The site on the DUF6883 domain-containing protein from Methylobacteriaceae posed a mixed chemical problem. A strand with exposed backbone groups lay beside helices and loops in which nonpolar side chains were interspersed with charges of both signs, and any polar group covered by a binder would lose some of its water.

Target sequence: MIDEGWWPVLEIPDGKLVDYLLNPEHPTGGPKARFFLSFGFDRSRPQELGRALLAQADALYGTEALRLVQVDGRVRLVVEGPIAAPDGRRPRVRVVWQQQAAIAWRLITAVPLTR

Starting nanobody (VHH): QVQLVESGGGLVQAGGSLRLSCAASGRNASKYNMGWYRQAPGKQRELVAAITVDGTTEYGDFVKGRFTISRGNAKNTVYLQMNSLSVEDTAVYYCAATPPVKIDSGLRWDDFFIYWGQGTQVTVSS

In silico complex, binder last:
Amino acid sequence: MIDEGWWPVLEIPDGKLVDYLLNPEHPTGGPKARFFLSFGFDRSRPQELGRALLAQADALYGTEALRLVQVDGRVRLVVEGPIAAPDGRRPRVRVVWQQQAAIAWRLITAVPLTR
Amino acid sequence: QVQLVESGGGLVQAGGSLRLSCAASGRNASKYNMGWYRQAPGKQRELVAAITVDGTTEYGDFVKGRFTISRGNAKNTVYLQMNSLSVEDTAVYYCAATPPVKIDSGLRWDDFFIYWGQGTQVTVSS
Repeated sequence: MIDEGWWPVLEIPDGKLVDYLLNPEHPTGGPKARFFLSFGFDRSRPQELGRALLAQADALYGTEALRLVQVDGRVRLVVEGPIAAPDGRRPRVRVVWQQQAAIAWRLITAVPLTR
Repeated sequence: QVQLVESGGGLVQAGGSLRLSCAASGRNASKYNMGWYRQAPGKQRELVAAITVDGTTEYGDFVKGRFTISRGNAKNTVYLQMNSLSVEDTAVYYCAATPPVKIDSGLRWDDFFIYWGQGTQVTVSS
């Protein structure tokens, strides 16, 4: 799907990390945040989670673990696989990005993949 | 995955100059933001210079105009021209790269480097 010489700009809203994915008190994101915090991610260092999510997408670029899905007329990029956590573990997560422009994709969510 | 190979380090007299090179290889290597960090013994790794794919640059405060980062024509190589070197510049210099990322506020794009080279030693003698 993504061809040679093309790489989307990945947009990570600051609030997605601090106020949602790392906020255990978030109304709908709380369980996700507790998951990430349990692996050593920290709300005071949100860039660590951001780097982990970027690294996952980059590592899986061009593989079947990174796929395009259309939902309600919008294109999403779904990436499933391990991320490197600060405590040394590699939990598996599904990360969803949504197309904002031809080559720009905005982080929507990241959820644990149970095993 | 992207691999980064630094070159150009070595021994240089104080007041001298050195040019470091970093070659990125791998899928989409020409599309990555790249930069240089350094680490002296007992010190934290610190930003030296960074450059986006579109040419926007950032420098560490200690650079004070002495160093210039640039990108080669093919965009998968970056250079660090280091002038007016002093003994305080002695460190291992690391090349770093990240895919394009946009941050809305509060965080800086240069906080998101995810690939690192093995480092090249720069030693400045008095």

The nanobody engaged the site mainly through CDR3, with support from CDR1. Residues are numbered sequentially along each chain, not by an antibody scheme. All structures and effects came from computation, and none was measured experimentally.

## Round 1: K31S

K31S, in CDR1, was predicted to leave binding essentially unchanged. Lys31 had rested against target Trp7, which serine only grazed, suggesting that this contact mattered little. The starting sequence remained the working design.

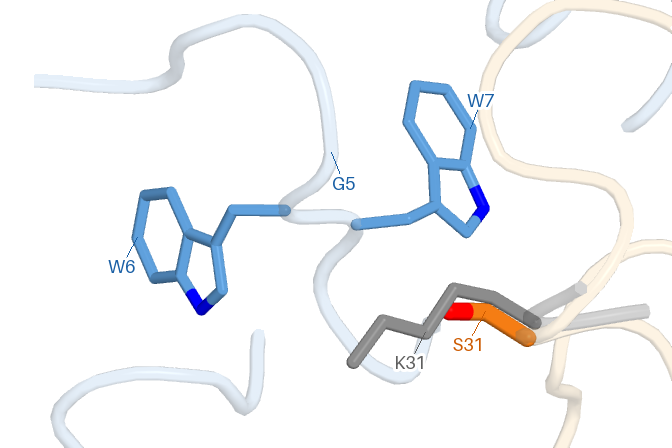
K31S near target Gly5, Trp6 and Trp7, with the old side chain gray, the new one orange and target residues blue. Dashes in these pictures mark polar contacts in a single prediction; a bond that most other predictions lack is treated as absent in the text.

## Round 2: Y115P

The CDR3 substitution Y115P was predicted to be severely damaging and was rejected. Tyr115 had lain against target Asp58 and hydrogen-bonded to it, whereas the variant could not be placed reliably. Proline lacks the hydroxyl and restricts the backbone, and either could have been responsible.

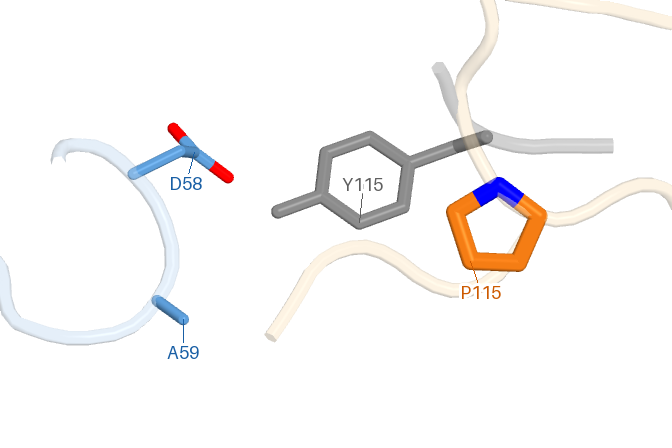
Y115P laid onto the earlier design's pose, beside target Asp58 and Ala59.

## Round 3: S105G

With S105G, in CDR3, the variant far outperformed the working design in silico and replaced it. Neither residue did more than brush target Asp14. However, binder Asp104 gained backbone-to-backbone hydrogen bonds with target Ile12 and Asp14, and binder Ile103 settled against Ile12. Glycine's conformational freedom probably let the loop follow the target strand further.

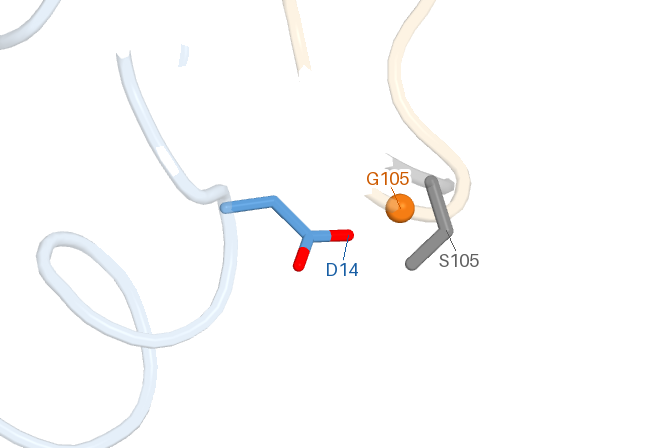
S105G beside target Asp14.

## Round 4: V101I and I114W

Together, V101I and I114W in CDR3 were predicted to weaken binding sharply, and both were dropped. Val101 had contacted target Ile12 and Leu54, and Ile114 the target helix at Arg51, Leu54 and Ala55. No dependable binding mode emerged for the variant. Crowding was a plausible cause, though neither enlargement was tested alone.

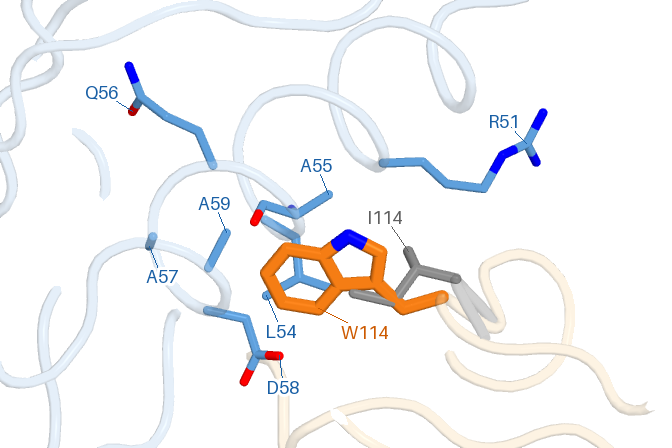
I114W laid onto the earlier design's pose, near target Arg51, Leu54, Ala55 and Asp58.

## Round 5: K102R and I103F

The CDR3 pair K102R and I103F underperformed in silico and was set aside. Arg102 kept the backbone bonds to target Leu10 and Ile12 and formed a salt bridge with Glu11, but Phe103 scarcely reached target Ile12. Binder Asp104 lost its backbone pairing and its salt bridge to target Arg106, which may have outweighed several new contacts.

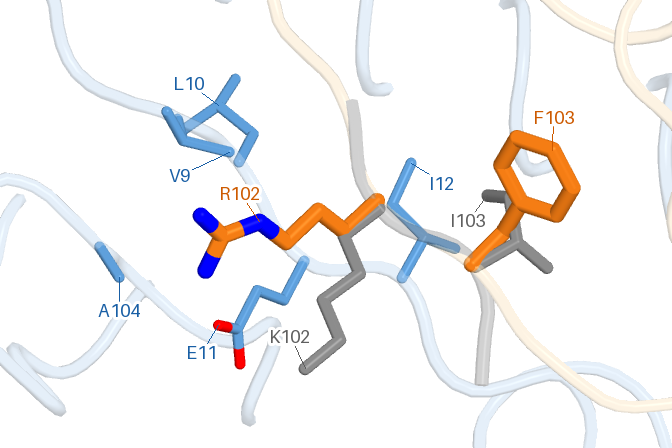
K102R and I103F near target Val9, Leu10, Glu11 and Ile12.

## Round 6: D104I

D104I, in CDR3, was predicted to strengthen binding greatly and joined S105G in the working design. Aspartate had formed a salt bridge with target Arg106 but sat close to the like charge of Glu11. Isoleucine kept both backbone bonds and lay against target Glu11, Pro13 and Arg106. Relief of repulsion and a compact nonpolar fit apparently outweighed the lost ion pair.

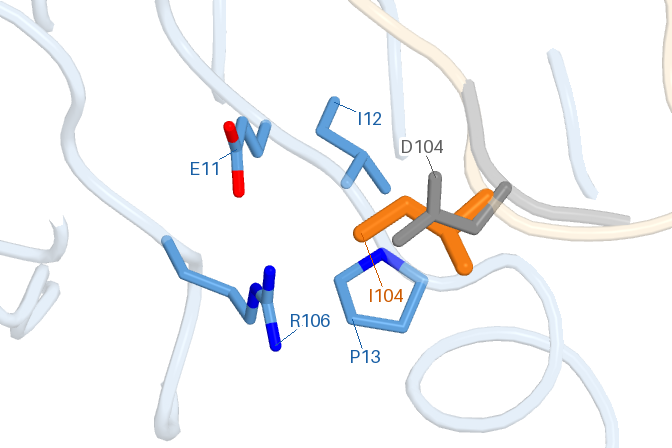
D104I among target Glu11, Ile12, Pro13 and Arg106.

## Round 7: P99F and I104F

Combining P99F and I104F in CDR3 was predicted to be highly damaging, so neither was kept. Phe99 added target Pro8, Leu10 and Tyr61 to proline's contacts with Trp7 and Asp58. Meanwhile, position 104 lost touch with target Arg106, and binder Lys31 lost a hydrogen bond to the backbone of target Gly5. Either lost proline rigidity or excess bulk might have explained the result.

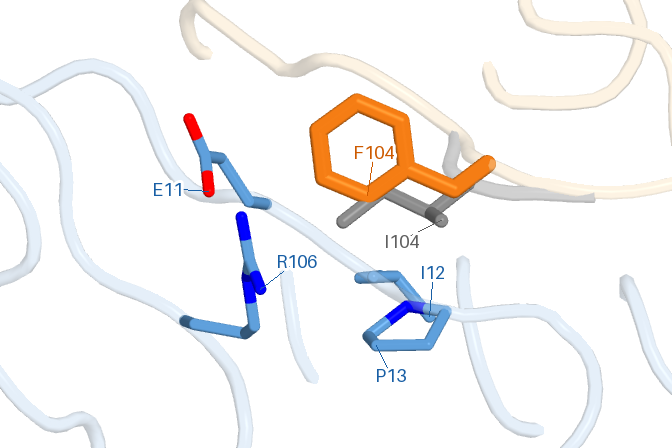
I104F among target Glu11, Ile12, Pro13 and Arg106.

## Round 8: Y32E and I104Q

A variant carrying Y32E in CDR1 and I104Q in CDR3 underperformed badly in silico and was discarded. Tyr32 had contacted target Trp7 and hydrogen-bonded to Asp58, while glutamate put a negative charge beside that carboxylate. Gln104 gave up packing against target Glu11 and Arg106. Repulsion and poorer packing could both have contributed.

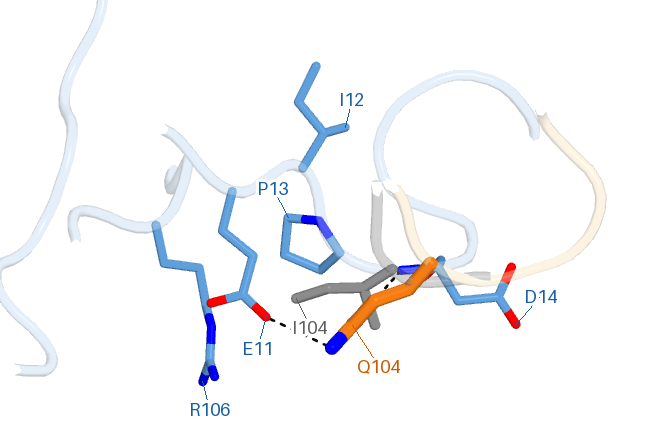
I104Q with target Glu11, Ile12, Pro13, Asp14 and Arg106.

## Round 9: Y32F and L107Q

Y32F, paired with L107Q in CDR3, was predicted to weaken binding markedly, and the working design stood. Lacking a hydroxyl, Phe32 lost the hydrogen bond to target Asp58 and most of its packing. Gln107 hydrogen-bonded to target Asp14 but lost leucine's contact with Pro46, and the backbone bonds from binder positions 106 and 107 to Asp14 disappeared. The two effects could not be separated.

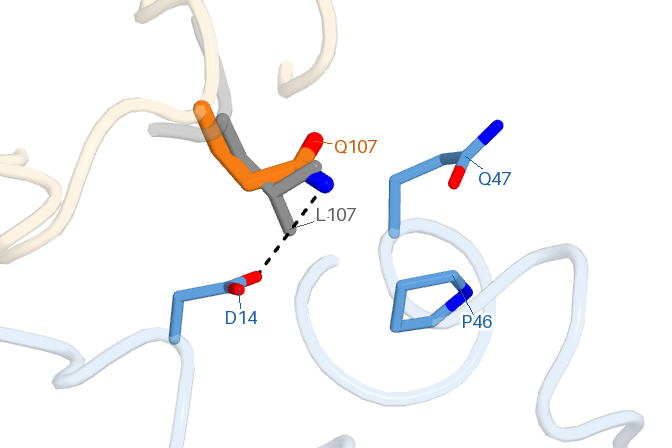
L107Q near target Asp14, Pro46 and Gln47.

## Round 10: L107H and Y115N

The CDR3 substitutions L107H and Y115N were jointly predicted to be very damaging and were not retained. His107 still reached target Pro46 and bonded to Asp14, yet the backbone bonds from binder positions 106 and 107 were again lost. The shorter Asn115 hardly met target Asp58, tyrosine's former partner. Either loss might have mattered.

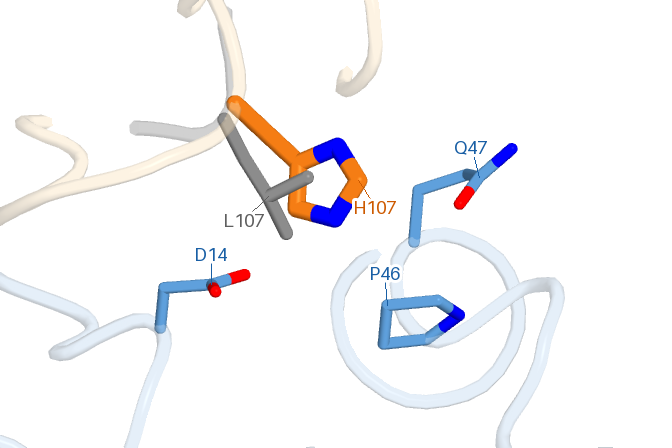
L107H near target Asp14, Pro46 and Gln47.

## Round 11: D111E

D111E, in CDR3, was predicted to be tolerated, without a clear gain, and was not adopted in this round. Both acids hydrogen-bonded to target Gln47 and, through their backbone, to Arg51, so the extra methylene seemed to make little difference.

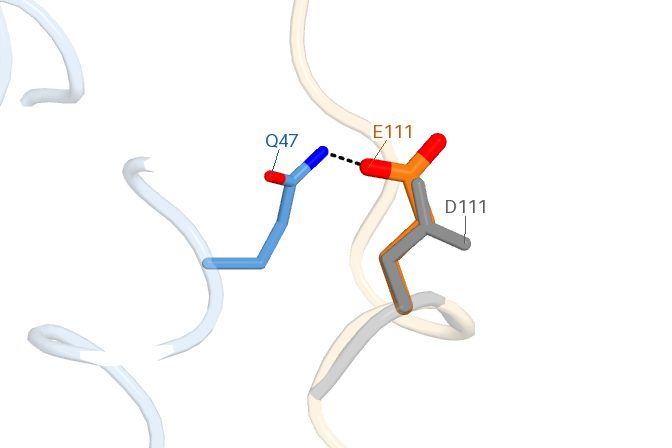
D111E beside target Gln47.

## Round 12: K102R

On its own, K102R performed on a par with the working design in silico, and lysine stayed. Arginine preserved the backbone pairing and added a salt bridge to target Glu11, perhaps offset by its approach to target Arg106. This cast suspicion on I103F in round 5, although position 104 had since changed.

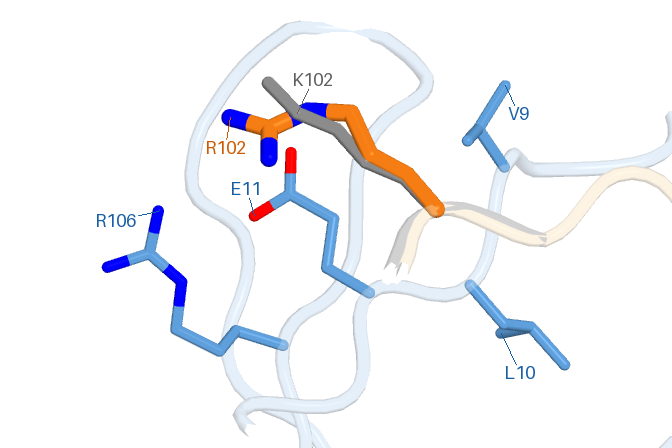
K102R with target Val9, Leu10, Glu11 and Arg106.

## Round 13: G105S and F112Y

Introducing G105S with F112Y in CDR3 was predicted to weaken binding substantially, and the pair was rejected. Tyr112 kept phenylalanine's contacts with target Gln47, Gly50, Arg51 and Leu54, but binder Gly106 and Leu107 lost their backbone bonds to target Asp14. Round 3 made the return of serine a likely cause, without excluding a cost from the tyrosine.

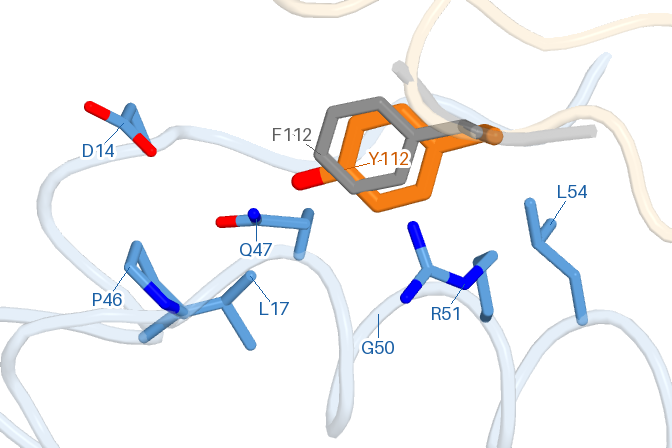
F112Y near target Gln47, Gly50, Arg51 and Leu54.

## Round 14: Y32H

In CDR1, Y32H was predicted to be roughly neutral, so tyrosine was retained. Histidine preserved the hydrogen bond and packing with target Asp58, although both it and binder Asn28 lost contact with target Trp7. The bond to Asp58, missing with glutamate and phenylalanine, thus appeared to be the more important role of this position.

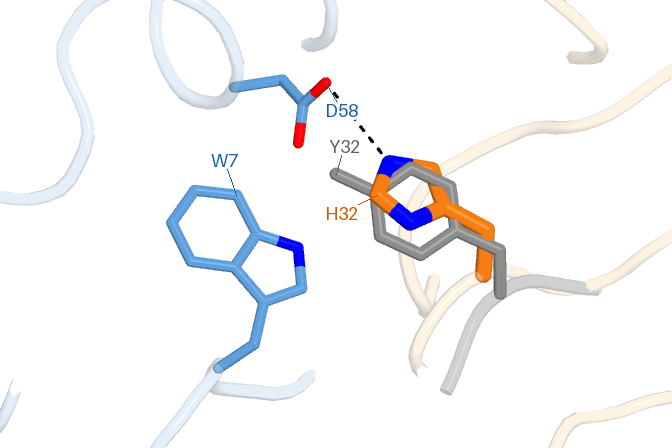
Y32H beside target Trp7 and Asp58.

## Round 15: I104W

The single CDR3 substitution I104W underperformed in silico by a wide margin and was dropped. Tryptophan touched all of isoleucine's packing partners but lost the backbone bond to target Ile12. Bonds from binder Leu107 to target Asp14 and binder Lys31 to target Gly5 also vanished. The indole was probably too large to let the loop lie closely along the strand.

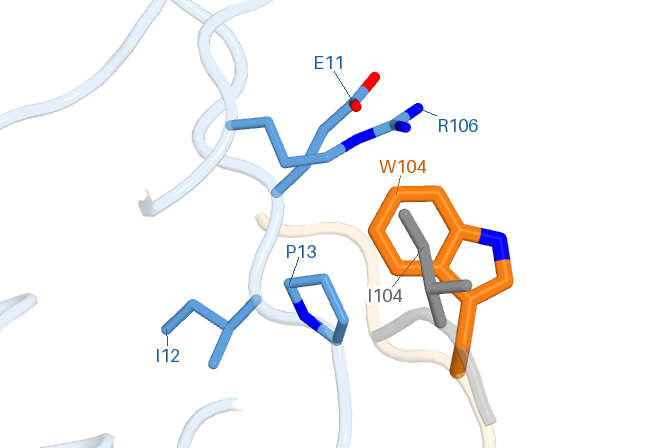
I104W among target Glu11, Ile12, Pro13 and Arg106.

## Round 16: D110Y and D111E

D110Y and D111E, both in CDR3, were together predicted to be advantageous and entered the working design. Neither residue at position 110 made a persistent target contact, and Glu111 kept the bonds to target Gln47 and Arg51. Nearby packing shifted: binder Pro99 gained target Leu54 and binder Ile114 gained Asp58, while binder Leu107 and Phe112 lost target Pro46 and Leu54, respectively. Since D111E alone had been neutral, Tyr110 was implicated, alone or with Glu111, but the contacts did not explain how.

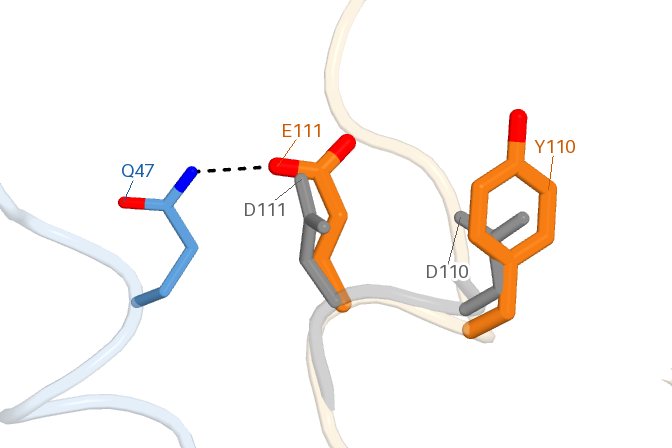
D110Y and D111E with target Gln47.

## The final design and the site's preferences

The best design carried D104I, S105G, D110Y and D111E. It far outperformed the starting nanobody in silico, and its interface was predicted with confidence.

Final sequence: QVQLVESGGGLVQAGGSLRLSCAASGRNASKYNMGWYRQAPGKQRELVAAITVDGTTEYGDFVKGRFTISRGNAKNTVYLQMNSLSVEDTAVYYCAATPPVKIIGGLRWYEFFIYWGQGTQVTVSS

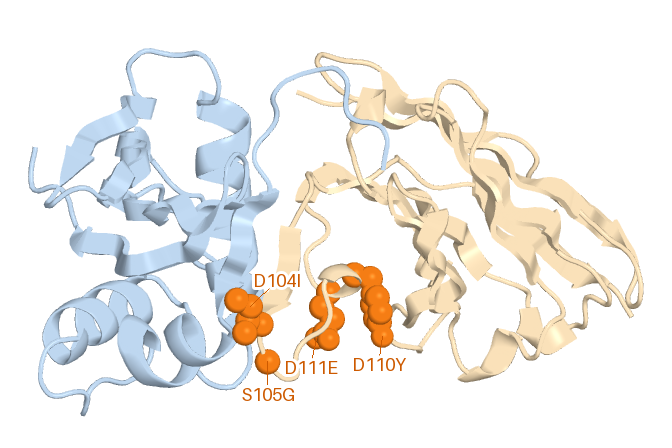
The final complex, with the target pale blue, the binder pale orange and side chains that differ from the start as orange spheres.

The predictions favored a CDR3 whose backbone, at positions 100, 102 and 104, paired with target Leu10, Ile12 and Asp14, with further backbone bonds from positions 106 and 107 to Asp14. The clearest preferences were for glycine at 105 and a medium-sized nonpolar side chain, isoleucine, at 104. In the favored model, binder Pro99, Val101, Phe112 and Ile114 supplied nonpolar packing against the target helix, and Tyr32 and Tyr115 donated hydrogen bonds to target Asp58. The binder tolerated serine at 31, histidine at 32, arginine at 102 and either acid at 111, while tyrosine at 110 was favored alongside Glu111.

The predictions argued against aspartate or tryptophan at binder position 104, serine at 105 and proline at 115. Less conclusively, because the evidence came from paired substitutions, they also disfavored added bulk at 99, 101, 103 and 114, polar replacements for Leu107, and residues at 32 that could not donate a hydrogen bond to target Asp58.